A helical minibinder against a Streptosporangiales ATP-binding protein

The starting design is a 92-residue minibinder that lays its first and third helices against an ATP-binding protein from Streptosporangiales. Nothing here has been assayed: the structures and all effects on binding are a model's predictions.

Target: MSPSSVVMLPYAPSSVAVARQCLSSDLQEWGVYETAINDAVLVVSELLSNALRHAHPLPSGQVKVSWRWTDGHVEVAVSDGGATTEPRAGRASLSALGGRGLGIVEYLAERWGVRHEGEMTTVWAVVTALNAVGGGRMPVPEPAGRERV

Starting design: NKIRREYIKEFYRFYLQFKYKLMDILQEEGIKKAIKYVKKYLIQLPPFNPYLLKKVKDDSDDEELIEELEELFEEEYEEAEEVLEELEEEEQ

Along the binder's first helix, Y12 rests on target I104 and Y107, while R13, K19 and D24 pair with target D39, E46 and R20. Binder Y20 lies against target V16, S45, E46 and S49. The third helix offers acidic side chains to target R91 and R100. Each step alters the incumbent, the best design so far, initially this one.

The first step makes K9->R, Q27->A, L72->I and E90->L, and the predicted effect is negative. Binder R9 leaves target L108 for Y107, and A27 loses target S14. Leucine at 90 cannot keep the salt bridge to target R91 or the hydrogen bond to S93, a plausible cost.

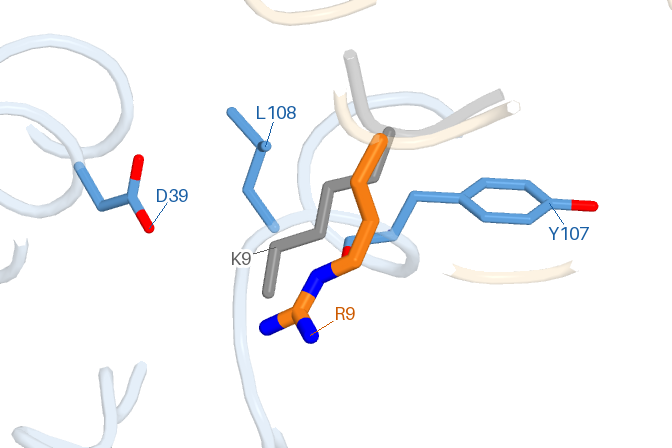
K9->R near target D39, Y107 and L108, with the old side chain gray, the new one orange and target residues blue. The close-ups each come from a single predicted structure, whose polar contacts are dashed; some don't hold up in repeat predictions, and the text doesn't count them.

With Y12->R, Y20->R and V83->N, the predicted effect is strongly negative. The binder can no longer be placed reliably. Polar groups replace side chains that covered target I104, V16 and L97, which probably suits those greasy surfaces poorly.

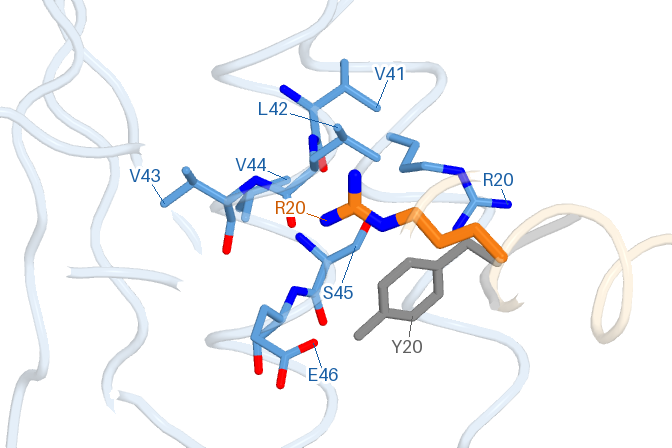
Y20->R near target R20, S45 and E46, with the variant laid onto the earlier pose.

L16->I, L22->M, E76->Q and L87->H also have a large negative predicted effect. Binder L16 had touched target L42 and I104, and E76 had paired with target R100. The variant's position is too uncertain to show which change matters.

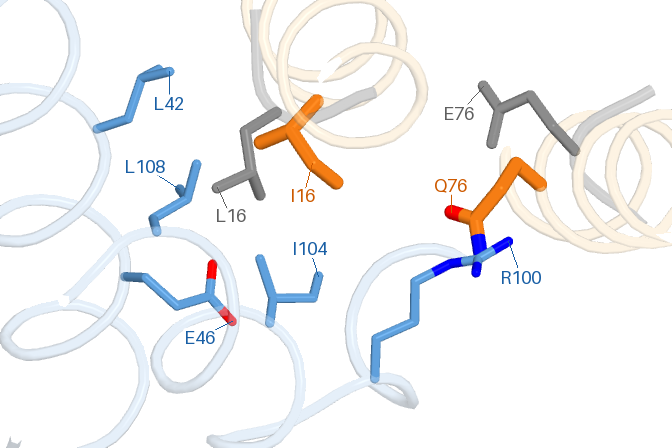
L16->I and E76->Q near target L42, R100 and I104, with the variant laid onto the earlier pose.

For Y12->F, Y20->R, E75->Y and L87->S, the predicted effect is sharply negative. Again no dependable binding arrangement emerges. Phenylalanine keeps a ring at binder 12, so suspicion falls more on the loss of Y20 and its hydrogen bonds to target S45 and E46.

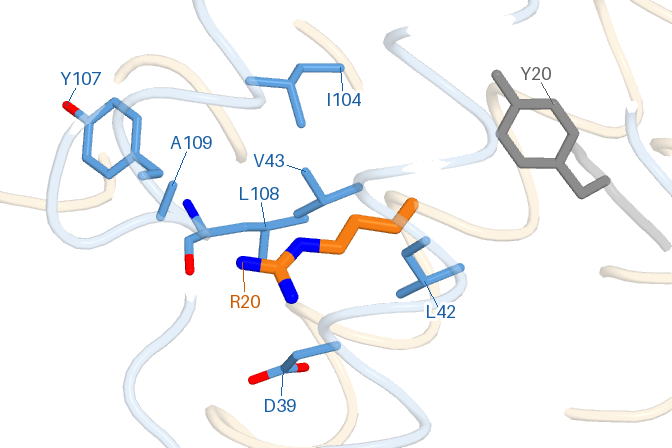
Y20->R with target D39, L42 and I104, the variant laid onto the earlier pose.

Next come I8->M, L26->Y and Q27->L, whose predicted effect is positive. Binder M8 stays on target Y107, Y26 keeps target L94 while trading R91 for S93, and L27 moves from target S14 to P13. Leucine against proline is a nonpolar match that may contribute. This variant becomes the incumbent.

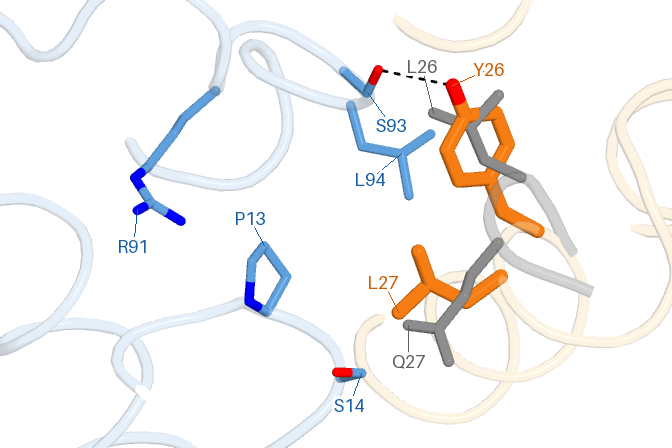
L26->Y and Q27->L near target P13, S14, S93 and L94.

L16->G, Q17->N, S60->T and E79->D follow, with a positive predicted effect, and are carried forward. Binder G16 gives up most contact with target L42 and I104, N17 stays on L42, and T60 is off the interface. The shorter D79 keeps its salt bridge to target R100, which binder F11 now touches. The contacts do not readily explain the gain.

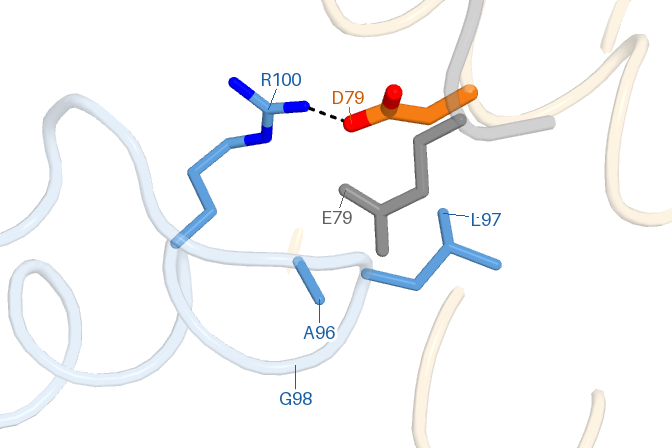
E79->D near target A96, L97 and R100.

The predicted effect of M8->K, Y15->K and K57->R is neutral, so the incumbent stays. Binder K8 still lies on target Y107 and adds a hydrogen bond to it, while K15 lets go of target R100 and I104. R57 has no lasting target contact. Either gain and loss cancel, or the ring at 15 matters little.

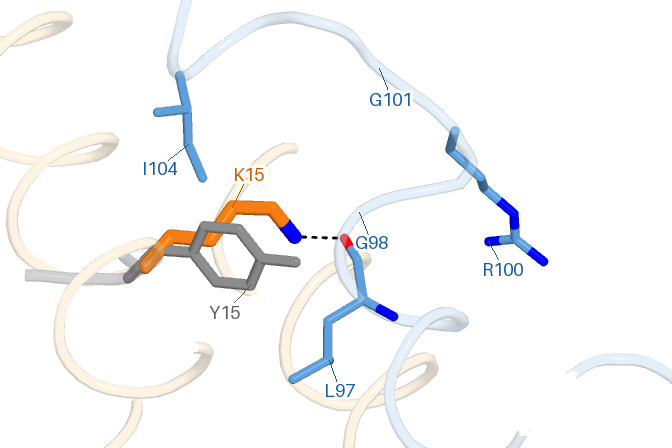
Y15->K near target L97, R100 and I104.

R13->L, K19->P and L72->F give a strongly negative predicted effect. Binder L13 and P19 cannot form the salt bridges to target D39 and E46, and the binder shifts position. Proline also lacks the backbone NH that a helix needs, so distortion may compound the lost charge pairing.

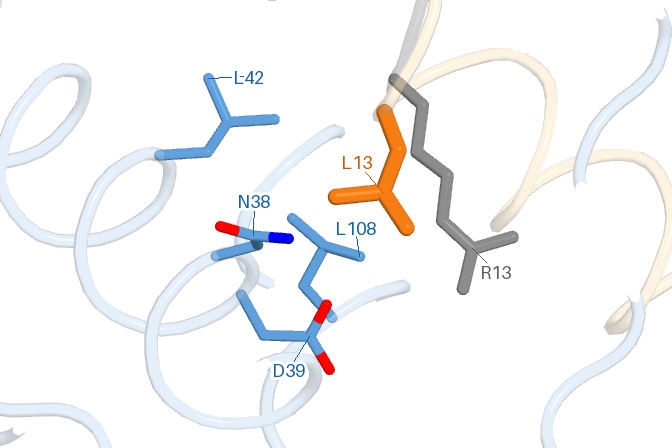
R13->L near target D39, L42 and L108, with the old binder laid onto the new pose.

With M8->L, R13->E and D79->N, the predicted effect is negative. Binder L8 keeps target Y107, but E13 puts an acid beside target D39, and uncharged N79 loses target R100. Binder K9 takes over the pairing with D39, apparently without making up the difference.

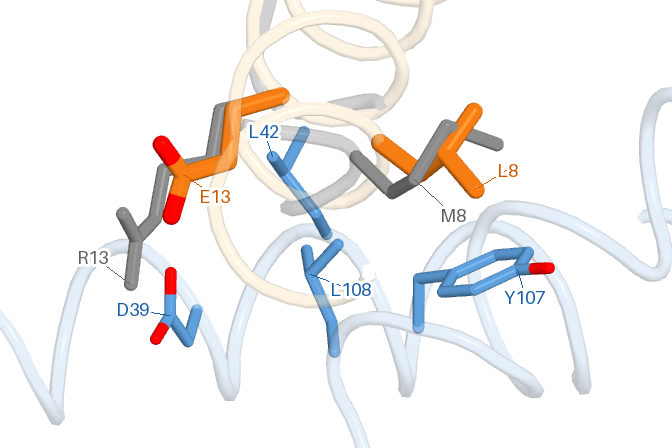
R13->E and M8->L near target D39, Y107 and L108.

A negative predicted effect follows K9->H, F11->L, Y12->F and L72->D. Binder F12 keeps the tyrosine's partners, and H9 hydrogen-bonds to target D39 and Y107. L11 draws back from target R100, and binder R13 loses target L108. These modest differences single out no cause.

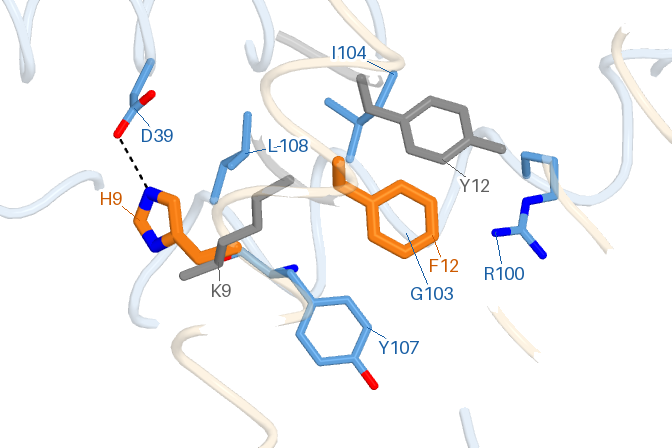
Y12->F and K9->H near target D39, I104 and Y107.

For Y12->S, R13->Q, Y15->A and L27->E, the predicted effect is heavily negative. Binder S12 hydrogen-bonds to target G103 but is too small to cover I104 and Y107, and A15 also leaves I104. Q13 reduces the salt bridge with target D39 to a hydrogen bond, and E27 only grazes target P13. Lost nonpolar coverage probably accounts for much of this.

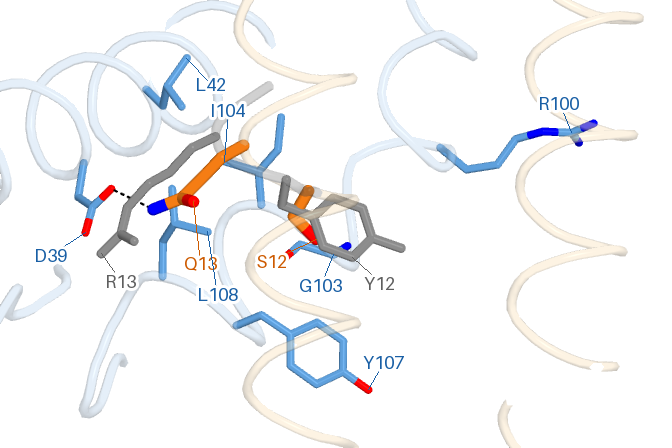
Y12->S and R13->Q near target D39, G103, I104 and Y107.

F11->Y, D24->K and D79->N have a negative predicted effect. Binder Y11 scarcely reaches target R100, while K24 and N79 give up salt bridges to target R20 and R100. Both steps with asparagine at 79 suggest that this position prefers an acid.

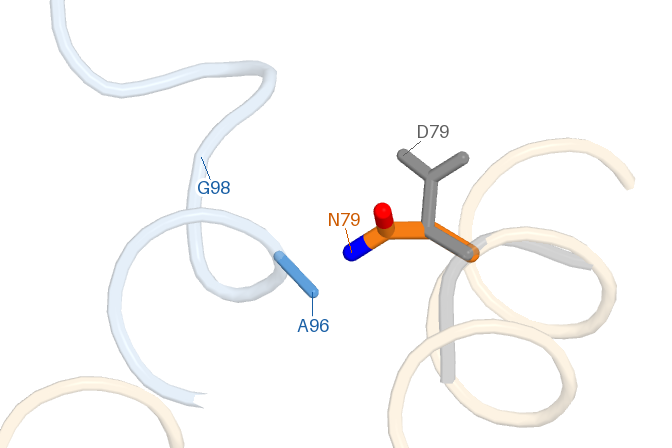
D79->N near target A96 and G98, with the old binder laid onto the new pose.

The predicted effect is negative for M8->L, N17->D and L72->M. Binder L8 still meets target Y107, but D17 slips from target L42, a poor partner for a charge. M72 remains peripheral, and target R100 loses binder F11, Y12 and E76. The cost may be spread among these.

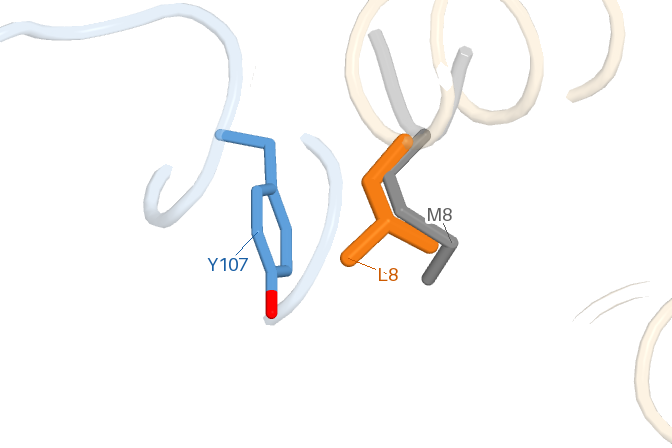
M8->L beside target Y107.

R5->F, Y15->E and Y20->S bring a large negative predicted effect. Binder F5 still touches target Y107 but cannot hydrogen-bond to the backbone there and at E106. S20 largely vacates the tyrosine's site around target S45 and E46. A new salt bridge from binder E15 to target R100 evidently does not compensate.

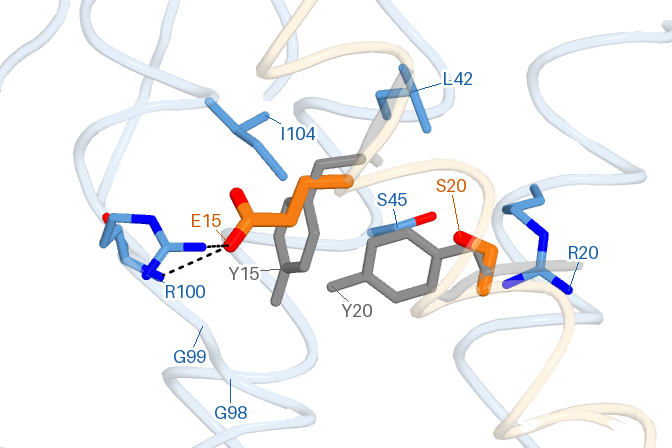
Y20->S and Y15->E near target L42, S45, R100 and I104.

With Y12->L, Y20->R, L27->N and E28->Q, the predicted effect is again strongly negative. The binder's new arginine at 20 abandons the tyrosine's contacts and sits near the target's own R20, where like charges probably repel. Binder L12 misses target I104, and N27 and Q28 only brush the target.

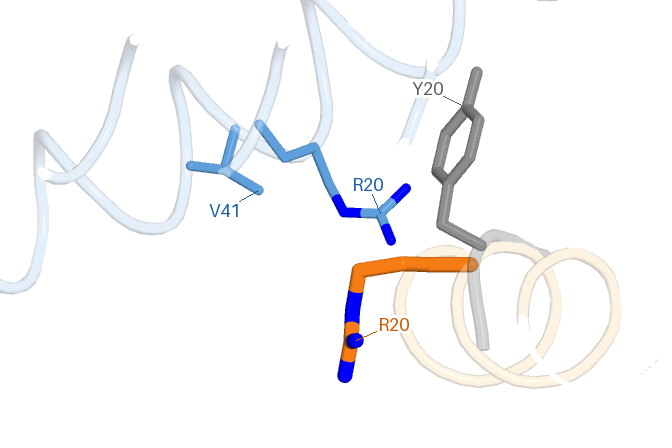
Y20->R near target R20 and V41, with the old binder laid onto the new pose.

I3->T, Y15->L, P47->A and N49->R have a positive predicted effect and enter the incumbent. Only binder L15 touches the target steadily, at G98 in place of R100 and I104. Binder K19 gains a hydrogen bond to the backbone of target S95, and E76 meets target L97. The target loop may fit more closely, though the other changes could act through the binder's fold.

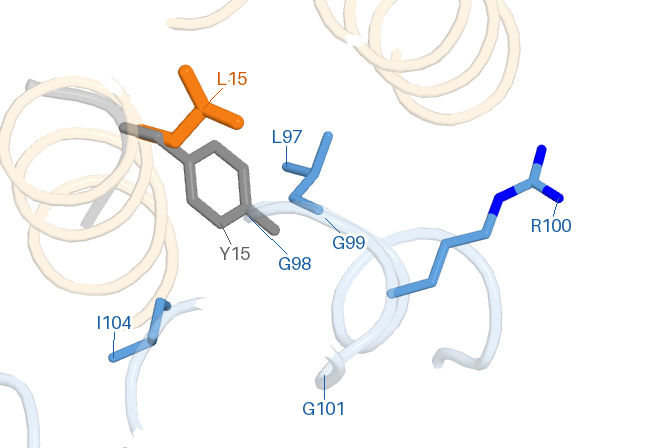
Y15->L near target G98, R100 and I104.

For L15->I, L22->F and E75->D, the predicted effect is negative. Binder I15 moves from target G98 to R100, F22 adds target L97 to L94, and D75 makes a backbone hydrogen bond with R100. Binder K19, however, loses its hydrogen bonds to target S95 and L97, which may outweigh the additions.

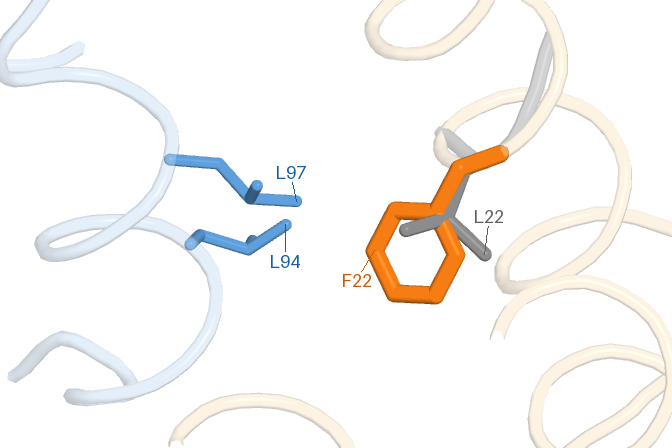
L22->F beside target L94 and L97.

The best design overall is therefore the one completed by I3->T, Y15->L, P47->A and N49->R. Its predicted improvement over the start is large, and its interface is modelled with confidence.

Final design: NKTRREYMKEFYRFLGNFKYKLMDIYLEEGIKKAIKYVKKYLIQLPAFRPYLLKKVKDDTDDEELIEELEELFEEEYEDAEEVLEELEEEEQ

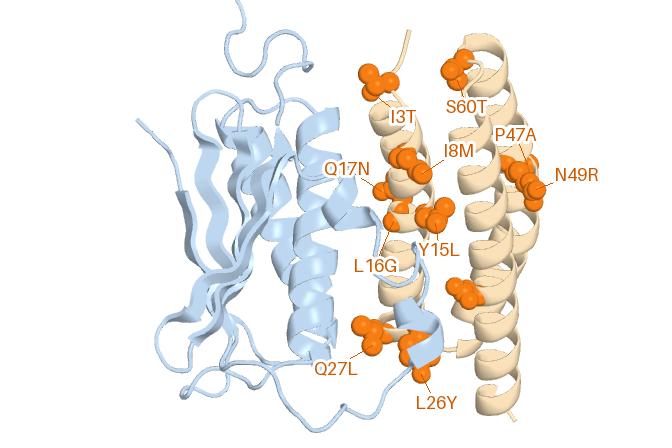
The final complex, with the target pale blue, the binder pale orange and side chains that differ from the start as orange spheres.

Because changes always came in groups, the preferences of individual positions are inferences. The predictions favor tyrosine at binder 20, to combine packing with hydrogen bonds at target S45 and E46, and an aromatic ring at binder 12 over target I104 and Y107. They favor matched charges: binder R13 and K19 facing target D39 and E46, and binder D24, D79 and E90 facing target R20, R100 and R91. Binder R5 and K19 also supply hydrogen bonds to the target backbone.

Around this core, the best design puts nonpolar surface from binder M8, L15, Y26 and L27 on target Y107, G98, L94 and P13, and does without a side chain at 16. The predictions discourage arginine or serine at binder 20, a nonaromatic residue at 12, proline at 19, and neutralizing or reversing the paired charges.